Mutations in an antibody Fv against Arcobacter acyl-[acyl-carrier-protein]--UDP-N-acetylglucosamine O-acyltransferase

Target sequence: MGYVHLGHDVIIGNHCILANAATLAGHVELGDYVVVGGMTPIHQFIHIGDYAMIGGASALAQDVPPFCMAEGNRANLRGLNLTGLRRHLEREDINALKSAYRDLFESGQPLKETASRLLEETKNHYVNDLCDFVLKTKRGIPFERKNNDK

Starting Fv, numbered sequentially along each chain: VH: QVQLVQSGAEVKKPGASVKVSCRASGYTVRNYVMSWVRQAPGQGLEWMGWIQSFFILKDYSQKLQGRVTMTTDTSTNTVYMELRTLQSDDTAVYYCARLEGWFSASLDDDDTDVWGQGTTVTVSS VL: DVVMTQSPLSLPVTLGQPASISCRSSQSLQSDKGINFLNWFQQGPGQSPRRLIYKASKRDSGVPDRFSGSGSGTDFTLKISRVEAEDVGVYYCMQDRETRATFGGGTKVEIK

Co-folded model of the target and the binder:
């Protein structure tokens, strides 16, 4: 991939794809199997978890958890990276992640309390990874909270 | 119903270009990897490349680098493959396909392959 | 690019008998997670291709269970346990371990 720019002290995991004109500012950390779409700047100190995918022409100002997809000029989560997960994980693990994703990001429950609860309840190591990332985030995670009250 | 419909057959002279269209219905092409595969008469399948519009990402076979361009028109749900500087050995049936691959990303929970009907391109002097 | 080599190039079979097709890659198709990125496609006469097998051994939806895939690393096999008349056509392996996919040369299955 051409025209990629990496800032100082960037850490990139294995098997990542950085598409044309992706730009990582200083201290950005990518996990394994991350895809950064074309023409996407990533703000300094951002952490992107394993198997995360970032849409093209996005701009990241917050952390993206593993197994998730984000897009937009102030990028927000768009769901799980289902096709990438189907390529690399078994259906049982993907189903566990779907459930965790709904509890964490779509339920309207407090994010870090939900992550702590799931860590105690689950035996699935991918759900553990997702929840651990949520608990350790320093830049926050860009998701739209649903207002469940009427 | 998921379906890919390609443009009609083309006859070209050496040195010309061809642009084949592939219109999808029943799903959104922006959300999938769209691939092109060709097959010369009596020969096997040759992968040409893919485009993924959501990630603004594409890759082409090494053999065709510099001669092929793949694009997407999301407003018409159509992908295009343009092959330039045609030679007689570019005579083939050209297929578009929705294929999961090494780099496959979809926003939808549907991973079945879908193929167009093929477009015959004949390059003759 | 990864070179994919199939054998045999032509495979005449008797109806109801098994068939076996080999595919070898110039480099490993196995990921660090143990997944093999090898696919099998079928193309009937005058038809567009269709995928039968992905991840070396997983059947696509609607593919009869007489088709099975096996192998890992660089050596892969497609088996048809009992060949039927509709199985006539050309079979291709394809690797998608890399961003640039490559097909094998094909194996033509014919009824004797």
């Amino acid at each position: 991939m051409g025209y990629v720019h990496l800032g100082h002290d960037v850490i990139i995991g294995n098997h990542c794809i950085l598409a044309n004109a992706a730009t990582l500012a200083g201290h950005v950390e990518l996990g394994d199997y991350v895809v950064v779409g074309g023409m996407t700047p990533i703000h300094q100190f951002i952490h992107i978890g394993d198997y995360a995918m970032i849409g093209g022409a996005s701009a990241l100002a917050q952390d993206v958890p593993p197994f998730c997809m984000a897009e937009g000029n102030r990028a927000n989560l768009r769901g799980l990276n289902l096709t990438g997960l189907r390529r690399h994980l078994e259906r049982e693990d993907i189903n566990a992640l779907k459930s965790a994703y709904r509890d964490l990001f779509e339920s309207g429950q407090p994010l870090k309390e939900t992550a702590s609860r799931l860590l105690e309840e689950t035996k699935n190591h991918y759900v553990n990874d997702l929840c651990d990332f949520v608990l350790k985030t320093k830049r926050g995670i860009p998701f739209e909270r649903k207002n469940n009250d009427k | 119903q998921v379906q890919l419909v390609q443009s009609g057959a083309e006859v070209k002279k050496p040195g010309a270009s061809v642009k084949v269209s592939c219109r999808a219905s029943g799903y959104t092409v922006r959300n999938y990897v769209m691939s092109w595969v060709r097959q010369a008469p009596g020969q096997g399948l040759e992968w040409m490349g893919w485009i993924q519009s959501f990630f603004i990402l594409k890759d082409y076979s090494q053999k065709l680098q510099g001669r092929v361009t793949m694009t997407t028109d999301t407003s018409t749900n159509t992908v295009y493959m343009e092959l330039r500087t045609l030679q007689s050995d570019d005579t083939a049936v050209y297929y578009c396909a929705r294929l999961e691959g090494w780099f496959s990303a979809s926003l939808d929970d549907d991973d079945t392959d879908v193929w167009g009907q093929g477009t015959t391109v004949t390059v003759s002097s | 690019d990864v070179v994919m080599t199939q054998s045999p190039l032509s495979l005449p079979v008797t109806l109801g008998q098994p068939a076996s097709i080999s595919c070898r890659s110039s480099q490993s198709l196995q990921s660090d997670k143990g997944i093999n990125f090898l696919n099998w496609f079928q193309q009937g006469p005058g038809q567009s291709p269709r995928r039968l097998i992905y991840k070396a051994s997983k059947r696509d939806s609607g593919v009869p269970d007489r088709f099975s895939g096996s192998g890992s690393g660089t050596d892969f096999t497609l088996k048809i346990s009992r060949v039927e008349a509709e199985d006539v056509g050309v079979y291709y392996c394809m690797q998608d371990r890399e961003t640039r996919a490559t097909f094998g040369g094909g194996t033509k299955v014919e009824i004797k």

All structures and binding effects here were computed from modelled interfaces, not measured.

1. The first variant placed asparagine at VH Ser104 (CDR-H3) and tyrosine at VL Phe37 (CDR-L1). The serine had grazed target Met53, Thr83 and Gly84, while the phenylalanine packed against target Arg87 and His88. Predicted binding was weaker than for the starting design, which remained the parent. The variant could not be placed reliably, so contacts offered no explanation.

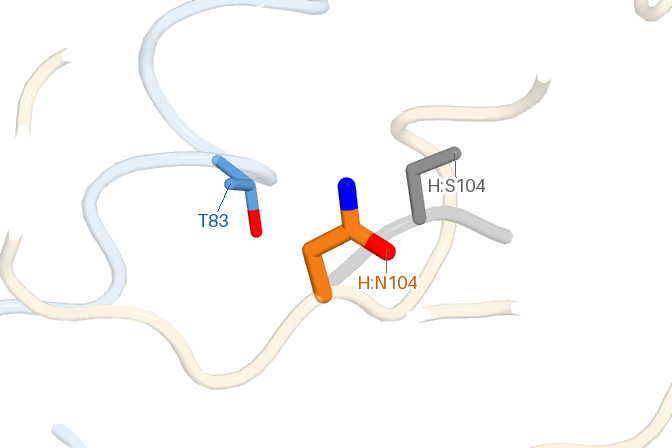
Asparagine in place of VH Ser104 near target Thr83, overlaid on the parent's pose, with the old side chain gray, the new one orange and the target blue. Each close-up shows one of several predicted models, with close polar atoms joined by dashes; some don't hold up in repeat predictions, and the text doesn't count them.

2. Histidine replaced VL Lys58 (CDR-L2), a salt-bridge partner of target Glu90, and leucine replaced VL Arg97 (CDR-L3), which had brushed target His15 and Arg87. The calculation favored this variant, and it became the parent. His58 hydrogen-bonded to Glu90 and the Leu97 backbone to Arg87, although VL Lys55 lost its bond to the Arg87 backbone. Removing a positive charge beside Arg87 may have relieved repulsion.

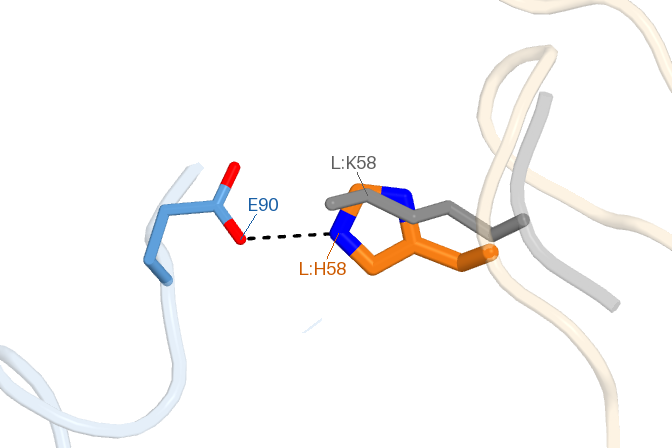
Histidine in place of VL Lys58, with target Glu90.

3. Tyrosine took the place of VH Phe54 (CDR-H2), and glycine that of VH Asp111 (CDR-H3). The phenylalanine had rested on target Gly55, Met69 and Glu71, with a backbone bond to Gly56; the aspartate had paired with target Arg86. Predicted binding was essentially unchanged, and the parent was kept. Tyr54 gained a hydrogen bond to Glu71 but left Met69, and Gly111 gave up the salt bridge. Gains and losses may have cancelled.

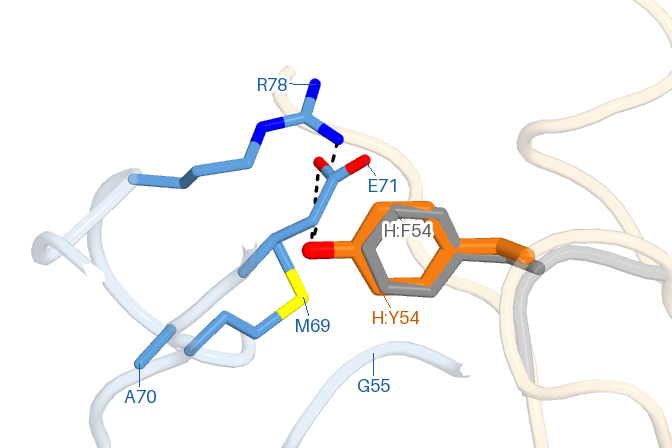
Tyrosine in place of VH Phe54, with target Gly55, Met69 and Glu71.

4. This variant had tyrosine in place of VL Ser31 (CDR-L1), which skimmed target Tyr33, and leucine in place of VL Asp96 (CDR-L3), which held target Arg87 through a salt bridge and a backbone hydrogen bond. It was expected to be a far weaker binder and was dropped. No dependable pose emerged. Leucine cannot balance arginine's charge, a plausible cost, though the bulky tyrosine could also have interfered.

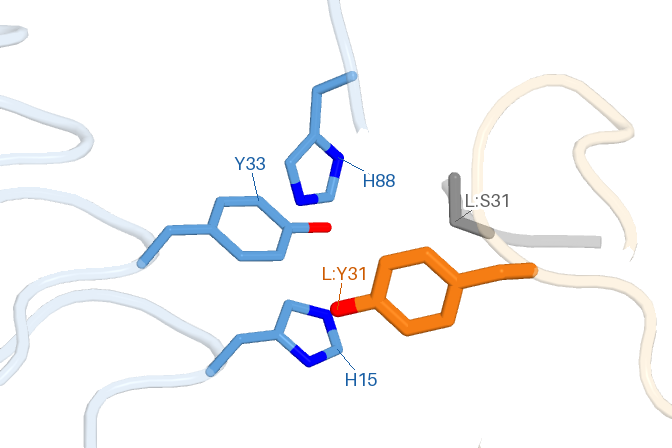
Tyrosine in place of VL Ser31, with target His15, Tyr33 and His88.

5. Valine replaced VH Phe55 (CDR-H2), and glutamine replaced VH Gly101 (CDR-H3). The ring had covered target Val35, Met53, Ile54 and Gly55, while the glycine scarcely reached target Arg87. The pair was predicted to stabilize the complex and was carried forward. Val55 packed on target Val35, Gly37 and Met53 and kept the backbone bond to Gly38; Gln101 lay lightly against target Thr83 and Gly84. VH Phe54 gained target Met53, while VH Ile56 and Leu57 lost some packing. The smaller residue may have let the loop settle differently.

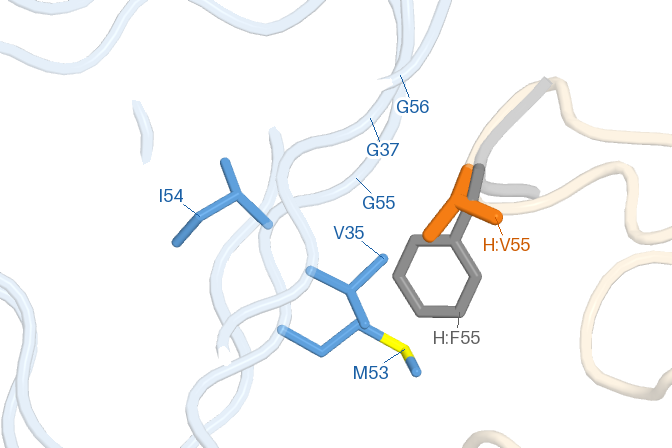
Valine in place of VH Phe55, with target Val35, Gly37 and Met53.

6. Tryptophan was put in place of VH Gln101, which lightly touched target Thr83 and Gly84, and glutamine in place of VH Asp111, which lay against target Arg86. The calculation disfavored the variant, leaving the parent unchanged. Trp101 only grazed Thr83 and target Arg87, and Gln111 loosened from Arg86. The large ring apparently found no pocket to offset that loss.

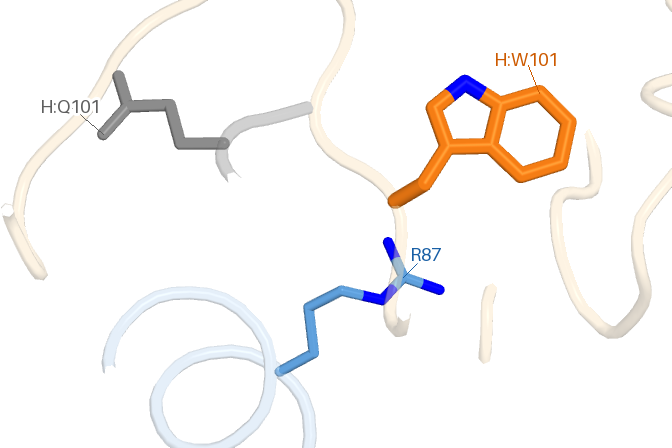
Tryptophan in place of VH Gln101 near target Arg87, with the parent overlaid on the variant's pose.

7. VH Ala105 (CDR-H3), which had no consistent target contact, became valine, and VH Asp111, beside target Arg86, became glutamate. Predicted binding was weaker, and neither mutation was kept. Val105 packed against target Met53 and Met69, and Glu111 stayed on Arg86. These contacts did not explain the decline.

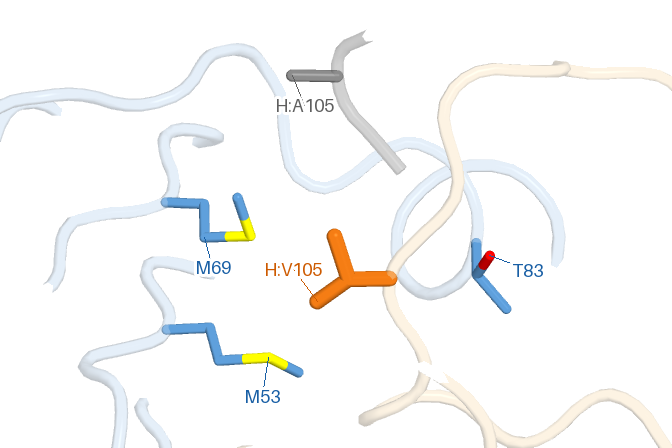
Valine in place of VH Ala105 near target Met53, Met69 and Thr83, with the parent overlaid on the variant's pose.

8. Methionine replaced VL Phe37, which packed on target Arg87, and asparagine replaced VL His58, the hydrogen-bond partner of target Glu90. The mutations were predicted to destabilize the complex and were discarded. Met37 touched both Arg87 and target His88, and neighboring CDR-L1 residues gained contacts, but Asn58 hardly reached Glu90. Losing that bond, or the flat ring against arginine, may have outweighed the gains.

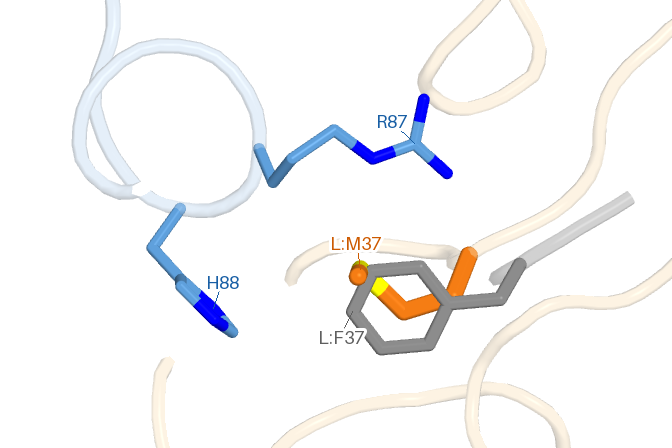
Methionine in place of VL Phe37, with target Arg87 and His88.

9. Tyrosine went in for VH Val55, seated on target Val35, Gly37 and Met53, and phenylalanine for VL Ser31, at the edge of target Tyr33. The calculation strongly disfavored the variant, so the parent stood. Its pose was too uncertain to interpret. Crowding was possible at either site, and both aromatic replacements of Ser31 had now accompanied large predicted losses.

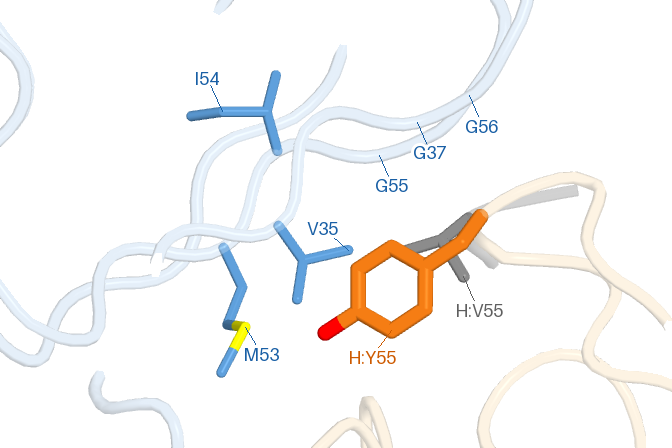
Tyrosine in place of VH Val55, with target Val35, Gly37 and Met53.

10. Histidine replaced VH Asp111, which packed on target Arg86, and valine replaced VL Asp96, the salt-bridge partner of target Arg87. This variant was expected to bind more weakly and was set aside. His111 kept the packing and Val96 the backbone bond, but the Arg87 salt bridge disappeared, as did those from VH Asp109 to target Arg86 and Arg91. Removing acids from opposite this basic patch was the likely cost.

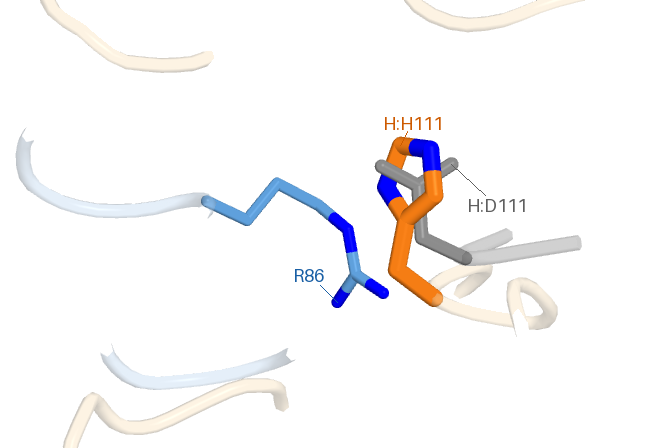
Histidine in place of VH Asp111, with target Arg86.

11. The next variant had tryptophan in place of VH Phe103 (CDR-H3), which made no stable contact in this parent, and phenylalanine in place of VL Lys33 (CDR-L1), which brushed target Asp32, Tyr33 and Tyr51. Predicted binding was much weaker, and the parent was retained. Trp103 packed on target Ile17, Phe33 packed on Tyr51, and VH Glu100 gained a hydrogen bond to target Thr83. The added contacts left the loss unexplained.

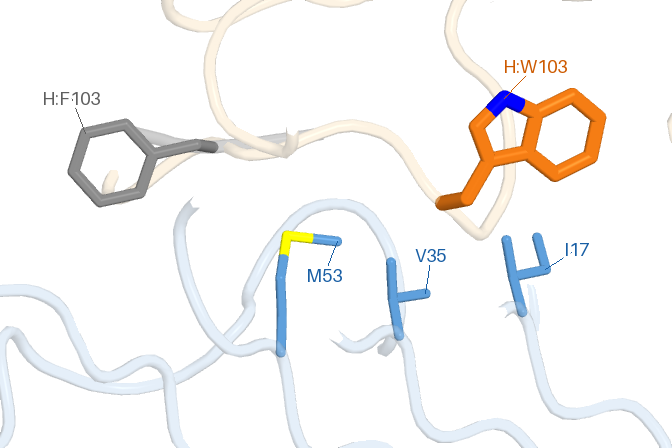
Tryptophan in place of VH Phe103 near target Ile17, Val35 and Met53, with the parent overlaid on the variant's pose.

12. Alanine replaced VL Phe37, which lay against target Arg87, and proline replaced VL Leu97, whose backbone bonded to the same arginine. The calculation disfavored the pair, and it was not kept. Ala37 barely reached Arg87, and Pro97 had no lasting target contact. Alanine offers little packing surface and proline constrains the backbone, so either could have loosened the hold on Arg87.

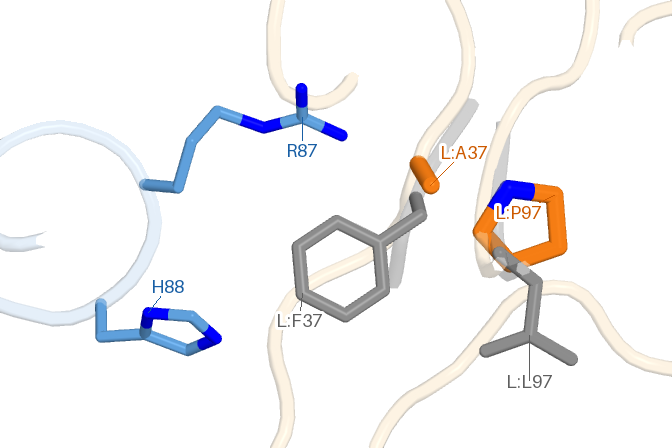
Alanine in place of VL Phe37 and proline in place of VL Leu97, with target Arg87 and His88.

13. Alanine was put in place of VH Gln52 (CDR-H2), and leucine in place of VL Gln30 (CDR-L1). Neither glutamine had regularly touched the target. Predicted binding was stronger, and the variant became the parent. The new residues also stayed clear of the target, but the backbones of VH Ser104 and Asp108 gained hydrogen bonds to target Thr83 and Arg86, respectively, while VH Asp109 lost its salt bridge to target Arg91. The benefit was probably indirect, perhaps through loop shape.

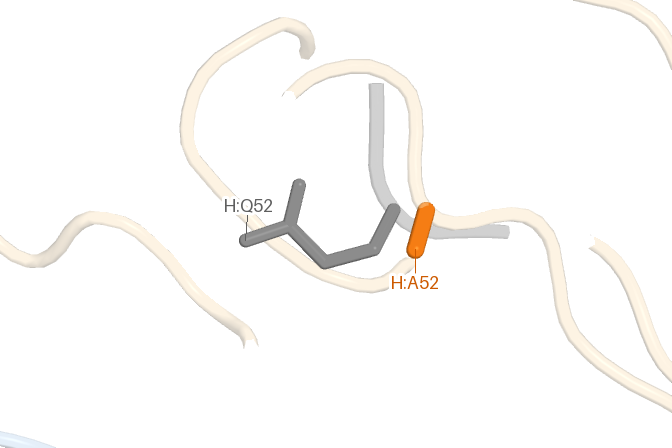
Alanine in place of VH Gln52, with no target residue near enough to draw.

14. Proline replaced VH Ser106 (CDR-H3), which skimmed target Met69, Leu82, Thr83 and Arg86. Threonine replaced VL Asp32 (CDR-L1), which hydrogen-bonded to target His15 and Tyr33. The variant was predicted to destabilize the complex greatly and was dropped. Pro106 packed on Leu82, but Thr32 made neither hydrogen bond, and VH Gln101 and Trp102 lost their backbone bonds to Thr83. Proline may have distorted CDR-H3 while threonine gave up a polar anchor.

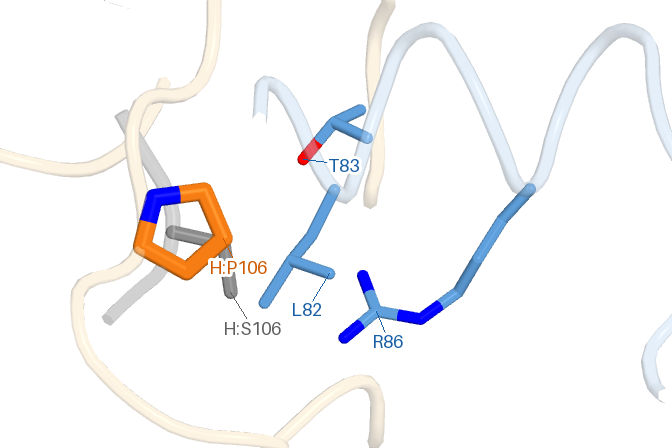
Proline in place of VH Ser106, with target Leu82, Thr83 and Arg86.

15. Phenylalanine replaced both VH Val55, which packed on target Val35, Gly37 and Met53, and VH Gln101, whose backbone now bonded to target Thr83. A weaker binder was expected from the calculation, so the parent stayed. Phe55 also reached target Ile54 and Gly55, but VH Phe54 left Met53, and the backbone bonds from VH positions 101, 102 and 104 to Thr83 vanished. The extra bulk may have shifted both loops.

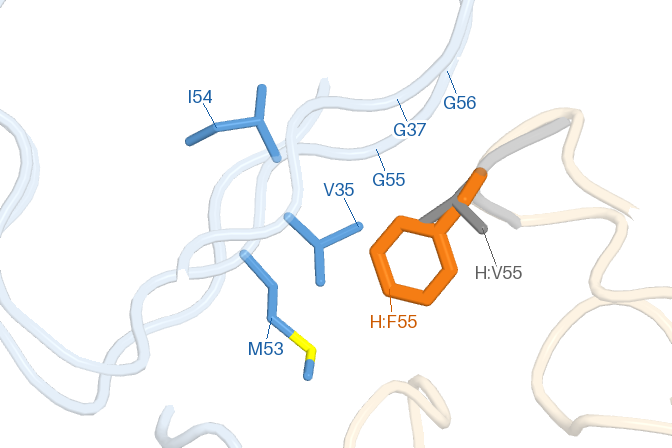
Phenylalanine in place of VH Val55, with target Val35, Gly37, Met53, Ile54 and Gly55.

16. Histidine replaced VH Phe103, now lightly touching target Ile17, Val35, Met53 and Thr83, and asparagine replaced VH Asp111, next to target Arg86. Predicted binding was weaker, and the variant was discarded. Asn111 stayed on Arg86, but His103 grazed only Ile17 and Met53. VH Gln101 and Trp102 lost their bonds to Thr83, and VH Ala105 left target Met69. A polar ring may have suited this largely nonpolar patch less well.

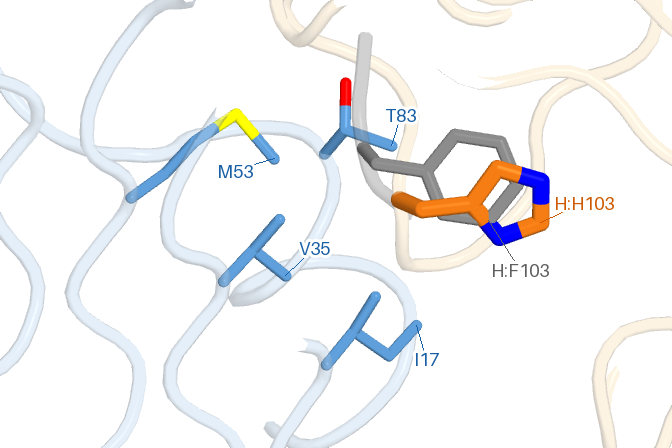
Histidine in place of VH Phe103, with target Ile17, Val35, Met53 and Thr83.

Variant 13 was the best overall, with a confidently modelled interface and much stronger predicted binding than the starting design. It carried VH Ala52, Val55 and Gln101, and VL Leu30, His58 and Leu97.

Final sequence: VH: QVQLVQSGAEVKKPGASVKVSCRASGYTVRNYVMSWVRQAPGQGLEWMGWIASFVILKDYSQKLQGRVTMTTDTSTNTVYMELRTLQSDDTAVYYCARLEQWFSASLDDDDTDVWGQGTTVTVSS VL: DVVMTQSPLSLPVTLGQPASISCRSSQSLLSDKGINFLNWFQQGPGQSPRRLIYKASHRDSGVPDRFSGSGSGTDFTLKISRVEAEDVGVYYCMQDLETRATFGGGTKVEIK

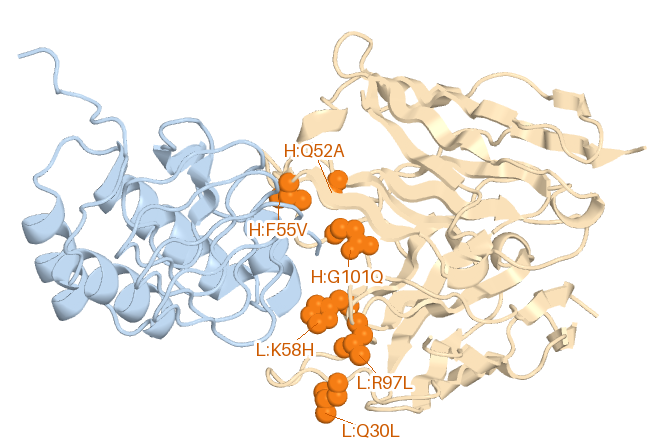
The final complex, with the target pale blue, the Fv pale orange and side chains differing from the start as orange spheres.

Because mutations came in pairs, individual preferences remained inferences. The predictions favored surrounding target Arg87 with an acid at VL 96 and aromatic rings at VL 37 and VH 102, with uncharged leucine at VL 97. VH Glu100 and Asp109 supplied acids for target Arg86 and Lys98, and the CDR-H3 backbone bonded to target Thr83. Replacing VH Asp111 never improved a variant, although glycine was tolerated alongside VH Tyr54.

On the target's Val35, Met53 and Met69 surface, the predictions favored compact valine at VH 55 beside an aromatic at VH 54, with backbone bonds to target Gly38 and Gly56. Polar partners lined the edges: VH Arg30 for target Glu71, VL Asp32 for target His15 and Tyr33, and VL His58 for target Glu90.

The calculations disfavored variants with aromatics at VL 31, VL 33 or VH 101, proline at VH 106 or VL 97, or replacements for VL Asp96, VL Phe37 or VH Phe103. Added bulk and packing were generally less favored than preserving charge pairs and backbone hydrogen bonds.